# Nanobody substitutions against an Aeropyrum subtilisin-like serine protease

Target, a subtilisin-like serine protease from Aeropyrum (possibly one domain): MTAGIRLYRVYYSTYNDDVHSRIVEELRSRFGVEVRDHRSTVVREFRFVEVLLGEPGREAEIEEAVKSHGDSVFGVKVEWIDTTR

Starting nanobody, numbered sequentially along the chain: QVQLQESGGGLVQPGSSLRLSCAASGFTSDDYQDHWVRQAPGKGPEWVSIIDRKTGEINYATSVKGRFSISRDNPSKTLYLQMNSLRPEDSAVYYCARIDFGDTPPVTSPDDIAYRGQGTQVTVSS

The predicted pose of the binder on its target:
Amino acid sequence: MTAGIRLYRVYYSTYNDDVHSRIVEELRSRFGVEVRDHRSTVVREFRFVEVLLGEPGREAEIEEAVKSHGDSVFGVKVEWIDTTR
Amino acid sequence: QVQLQESGGGLVQPGSSLRLSCAASGFTSDDYQDHWVRQAPGKGPEWVSIIDRKTGEINYATSVKGRFSISRDNPSKTLYLQMNSLRPEDSAVYYCARIDFGDTPPVTSPDDIAYRGQGTQVTVSS
């Protein structure tokens, strides 16, 4: 891919679609940015969410927001992606 | 070149135990999560269990909690699912799957980092 990307990739697993929807809405409202939800066809419970917040250093804040949705959310990882460097 | 290969399925009676294995090859990262998923005839895939290679975090679907146990042998690169007290509703093709978080830009889809084996059949029948 040749286009520059500055965003967070947020990964987690949950079997609960309602919990997933609430996470996506919280990320949108809390950070005031576009959030893209991508669904795995290989592991249906695996969630891959892009948070289009173009500033680095917000990983812990995003991670906390996701984890706060309870024990049905697991395997949380947050990556800052910057392909412009 | 990467491969996941399940084995250990079979035809068993209710109340029996089975241990499934999943051999991983061709992967170069130790930053991954392994899953077991299953699919019964005419149904969509059902998540069963997860183990995170780095953190050791483990979780199970409610339907199998207390009966199934996931584990991993890191030297042999083998994932296991110990299935106890098997029931007819556990009958399915069982797949191992890996989410590989190794640094592999560009990633545009979860399926760019998700891999699945060909499956092993478990049939629980009286």

All structures and binding effects here came from computed models of the complex, and none was measured.

## CDR2, CDR3 and their target partners

The first trial combined binder substitutions I50M and S109D, and for this variant the predicted affinity improved. In CDR2, I50 had rested against target F74, and the longer, flexible methionine reached G75 as well. In CDR3, position 109 only grazed target F48 before and after, while binder I99 lost contact with target V43. Methionine's reach may explain the gain, but neither substitution was tested alone. Both entered the baseline, the running best design.

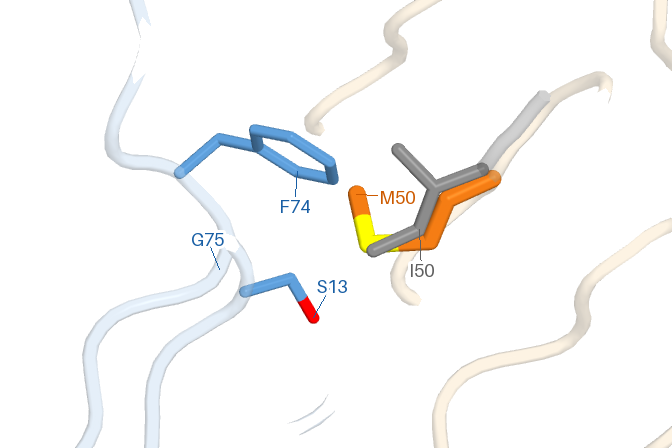
I50M beside target S13, F74 and G75, with the old side chain gray, the new one orange and target residues blue. These views use one predicted model apiece and draw its polar contacts as dashes; the text goes by what most predictions agree on, which may be fewer bonds.

The CDR3 pair F101V and P110G was classed as strongly affinity-reducing in the prediction. Valine kept target Y11 and K77 but fell short of F46. Proline had nestled against target H38, R39, S40, F46 and F48, whereas glycine held no lasting contact. Binder V107 also lost its backbone hydrogen bond to target R9. Less nonpolar surface and a looser loop probably both mattered.

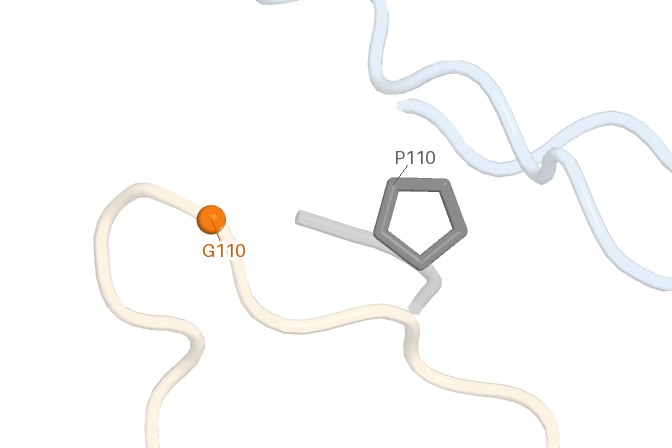
P110G, with the old binder overlaid on the new pose and no target residue near enough to draw.

Modelled affinity after D52G and N59D in CDR2 was greatly reduced. Position 52 lost a glancing contact with target K77, and position 59 left target F74. Contacts also shifted elsewhere, with binder H35, P45 and W47 releasing target V43, R44 and E45, respectively. Adding glycine and relocating a negative charge may have unsettled this face, though the cause could not be assigned to either change.

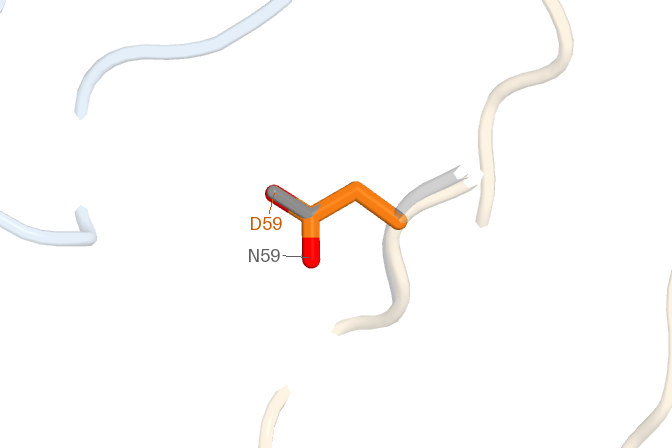
N59D, with the old binder superposed on the new pose and no target residue in drawing range.

In silico, I99A with P110N was expected to lower affinity sharply. Within CDR3, alanine still met target F46, but asparagine kept none of proline's contacts. The backbone hydrogen bonds from binder V107 to target R9 and binder T108 to target H38 disappeared. New bonds from binder P105 and D112 apparently could not compensate, suggesting that the loop had settled less favorably.

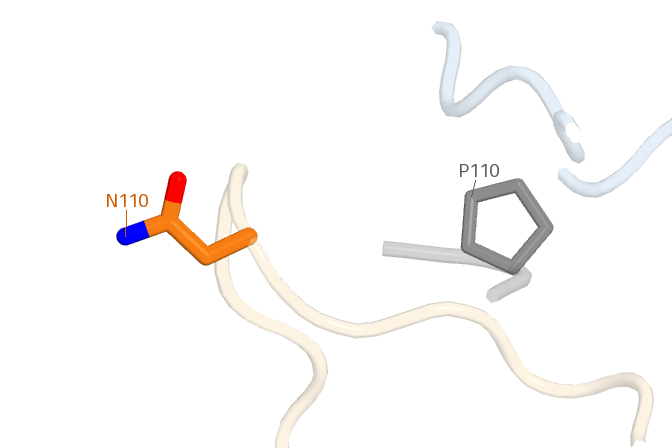
P110N, with the old binder laid over the new pose and no target residue close enough to show.

The computed effect of K54R was to leave binding about as it was. This CDR2 lysine had made no persistent contact, and arginine brought its positive charge near target K77, also positive. Binder W47 gained contact with target Y15, perhaps offsetting some repulsion. The baseline kept lysine.

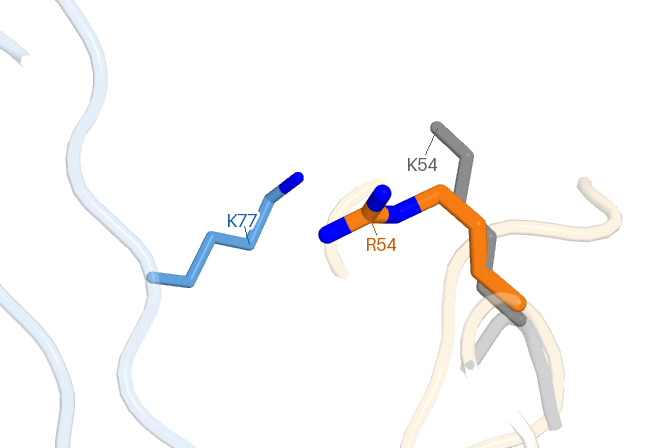
K54R beside target K77.

The variant with M50L and Y115P was predicted to be far less able to bind. Branched leucine retained target F74 but lost G75. At CDR3 position 115, both residues merely brushed target V42, yet proline restricts the backbone and may have distorted the loop. Consistent with that, binder F101 lost target F46, although neither substitution was isolated.

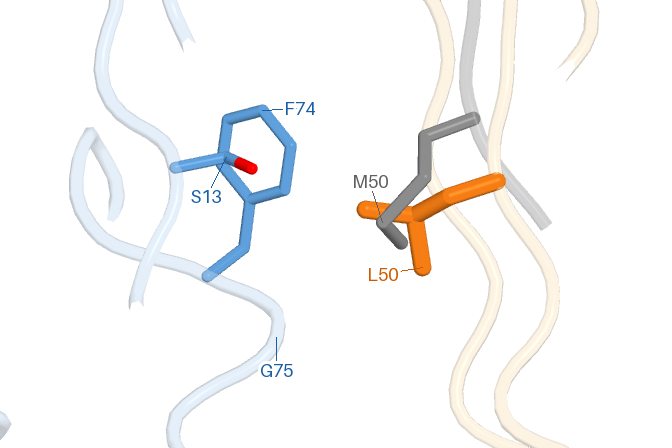
M50L beside target S13, F74 and G75.

## CDR3 and CDR1 around target V43, F46 and F48

For the F101R variant, predicted affinity declined steeply. Arginine kept contact with target Y11 and K77 and hydrogen-bonded to the G75 backbone, but it gave up F46 and placed a positive charge beside K77. An uncharged ring able to span the two target aromatics seemed to be worth more than the added bond.

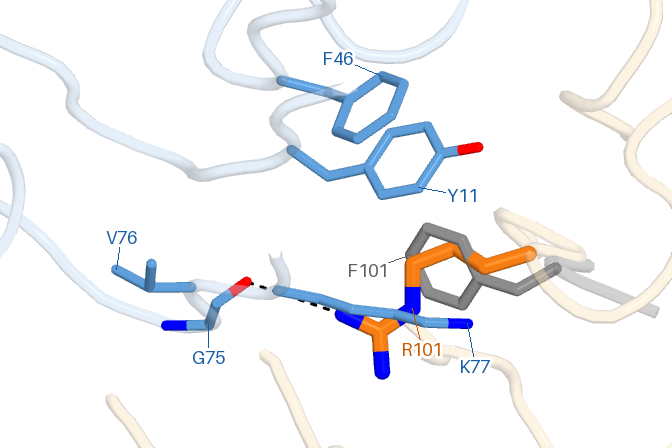
F101R among target Y11, F46, G75, V76 and K77.

The CDR3 double substitution V107S and P110D received a computed classification of affinity-reducing. Valine had touched target F48 and bonded through its backbone to R9, while serine here only skimmed target I5 and R9. Aspartate lost all of proline's contacts, and neighboring binder D111 lost hydrogen bonds to target S40 and the T41 backbone. A carboxylate plausibly suited proline's partly aromatic site poorly.

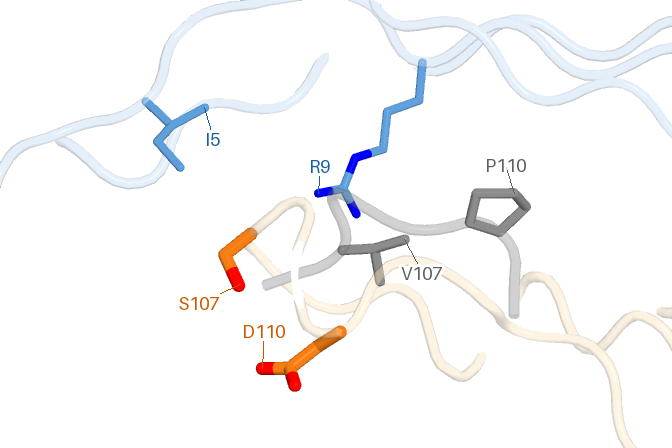
P110D and V107S with target I5 and R9, the old binder overlaid on the new pose.

Predicted affinity after F101Y and P110D was much reduced. Tyrosine retained target Y11 and K77 but lost F46, and aspartate touched only target H38. Binder T108 also lost its backbone bond to that histidine. With both positions changed, the trial could not show whether tyrosine's extra hydroxyl was harmful in itself.

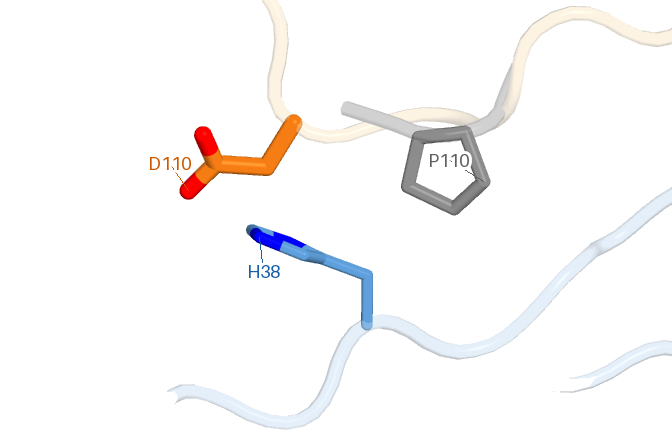
P110D beside target H38, with the old binder superposed on the new pose.

In silico, H35Q in CDR1 was expected to lower affinity. Histidine had lain against target V43, whereas glutamine made only faint contacts with target S13, V43, E45 and F74. Binder Q33, W47 and I99 gained contacts, and binder R116 lost target V42. The flat ring probably filled this spot better than a flexible amide.

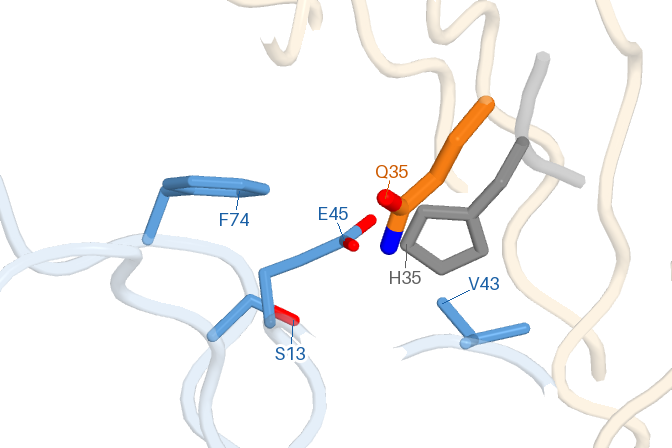
H35Q among target S13, V43, E45 and F74.

What P110L did to modelled binding was weaken it severely. Leucine still reached target S40, F46 and F48 but missed H38 and R39, and the backbone bond from binder T108 to target H38 vanished. This single substitution suggested that hydrophobicity was insufficient, and that proline's compact shape and constrained backbone helped seat CDR3.

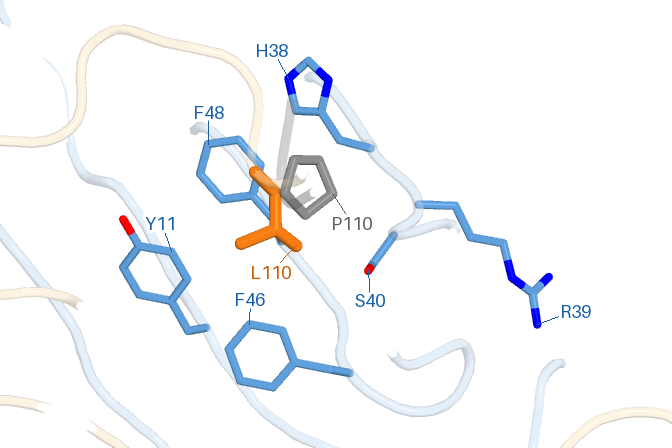
P110L among target Y11, H38, R39, S40, F46 and F48.

## The target's F74–G75 loop and H38–V42 stretch

Q33Y in CDR1 with N59I in CDR2 was predicted to leave the nanobody much less able to bind. Tyrosine preserved a hydrogen bond to the target G75 backbone and added packing there, while isoleucine stayed against target F74. However, the pose moved: binder E57 lost its bond to target G75, and binder H35 and P45 left target V43 and R44. The new side chains may have fitted only by displacing the binder.

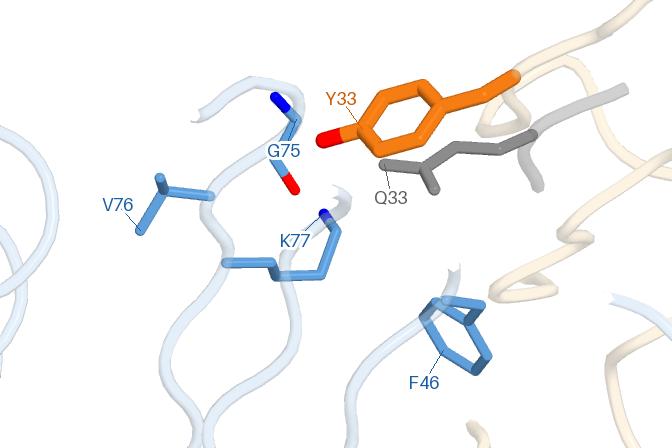
Q33Y beside target F46, G75, V76 and K77.

For the CDR3 variant with T108S and D111N, computed affinity declined. Serine here lacked threonine's backbone bond to target H38. Asparagine kept hydrogen bonds to target T41 but lost the bond to S40 and the close fit against both. A charged aspartate was probably the better partner for these two hydroxyl groups, though the trial did not separate the substitutions.

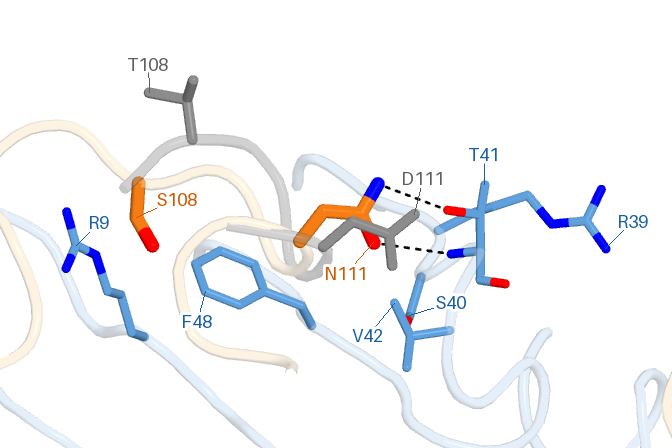
D111N and T108S with target R9, R39, S40, T41, V42 and F48.

E57L in CDR2 was classed by the prediction as strongly affinity-reducing. Glutamate had lain along target F74 and hydrogen-bonded to the G75 backbone, and leucine sustained neither interaction. Since leucine's side chain cannot accept a hydrogen bond, the polar tip was likely what anchored this position.

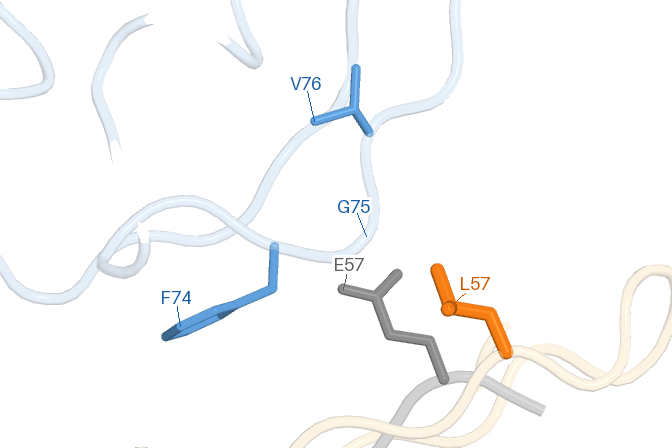
E57L near target F74, G75 and V76.

Modelled affinity after V107S and T108S was improved. Binder S107 gave up packing against target F48 but kept the backbone bond to R9. Binder S108 retained its backbone bond to target H38, settled against that residue and gained a hydrogen bond to target E50. Smaller polar side chains may have let CDR3 lie closer to these strands. Each had earlier fared poorly alongside a change at binder P110 or D111, a reminder that a losing pair need not condemn both members. Both serines joined the baseline.

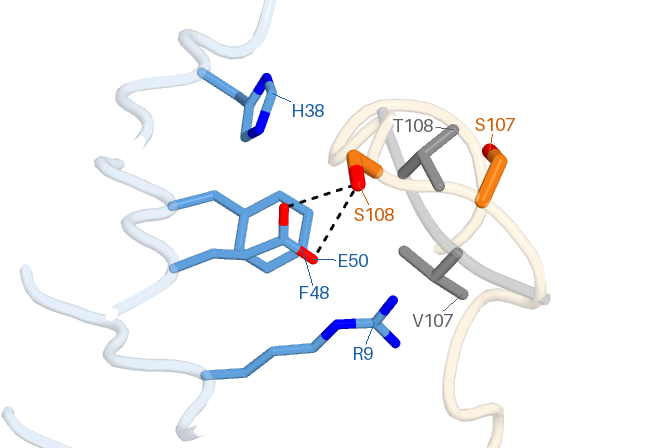
T108S and V107S with target R9, H38, F48 and E50.

In silico, E57A with N59F was expected to lower affinity substantially. Alanine lost glutamate's bond to the target G75 backbone, and binder M50 also left G75. Phenylalanine contacted target F74, as asparagine already had. The result agreed with E57L in pointing to the glutamate, although extra bulk at position 59 could have contributed.

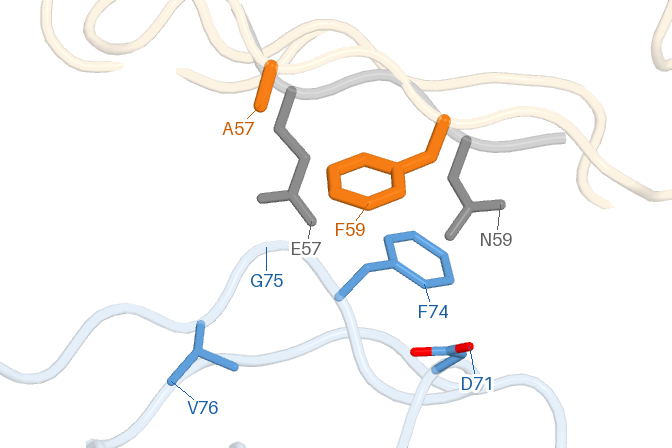
N59F and E57A with target D71, F74, G75 and V76.

The predicted effect of N59G was to strengthen binding. Glycine kept only a trace of asparagine's contact with target F74, while binder framework residue T62 gained contact with target Y15. Removing the side chain may have let the adjoining framework approach, but the contacts explained the gain only partly. N59G was carried into the baseline.

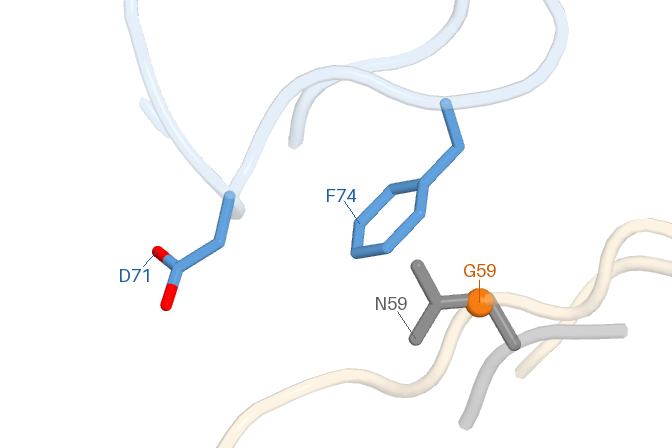
N59G near target D71 and F74.

The variant with S108F and D111L was computed to be far less able to bind. Phenylalanine traded serine's bonds with target H38 and E50 for contact with I5. Leucine lost aspartate's hydrogen bonds across target S40, T41 and V42 and only grazed F48. Binder D112 took over some of those bonds, but binder P110 slipped off target R39 and S40. Together, the nonpolar replacements appeared to strip CDR3 of polar anchors.

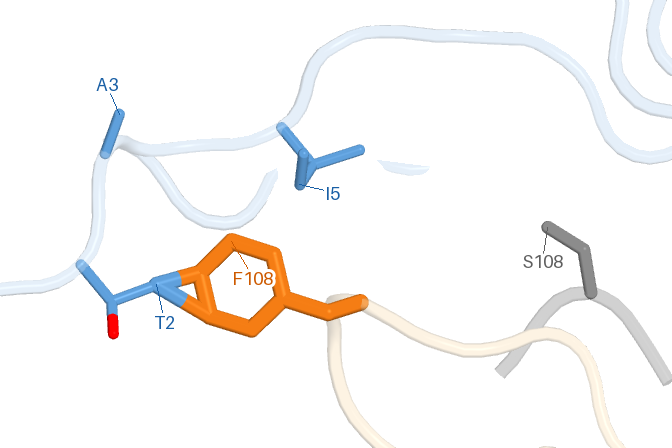
S108F with target T2, A3 and I5, the old binder overlaid on the new pose.

## The whole interface

The best design carried I50M, N59G, V107S, T108S and S109D. It was predicted to bind far better than the starting nanobody, with a confidently modelled interface.

Final sequence: QVQLQESGGGLVQPGSSLRLSCAASGFTSDDYQDHWVRQAPGKGPEWVSMIDRKTGEIGYATSVKGRFSISRDNPSKTLYLQMNSLRPEDSAVYYCARIDFGDTPPSSDPDDIAYRGQGTQVTVSS

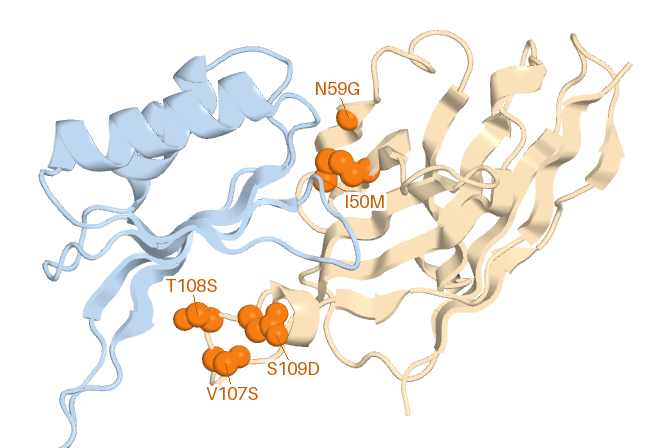
The final complex, with the target pale blue, the binder pale orange and side chains that differ from the start as orange spheres.

In CDR3, the predictions favored close nonpolar packing flanked by hydrogen bonds. Binder F101 spanned target Y11, F46 and K77, and binder P110 fitted between target H38–S40, F46 and F48. Paired serines at binder 107 and 108 bonded to target R9, H38 and E50, while binder D111 held the target S40–V42 loop.

Elsewhere, they favored a histidine ring at binder 35 against target V43, glutamate at binder 57 for the target G75 backbone, and glycine at binder 59. Methionine at binder 50, beside target F74, was favored in combination with S109D. Binder D31 formed a salt bridge with target K77, and framework W47 covered target Y15, E45 and F74, but neither was varied.

The predictions argued against replacing binder P110, putting a positive charge at 101 or removing the carboxylate at 57. On the weaker evidence of paired substitutions, they also disfavored losing D111, adding bulk at 33, 59 or 108, and placing proline at 115.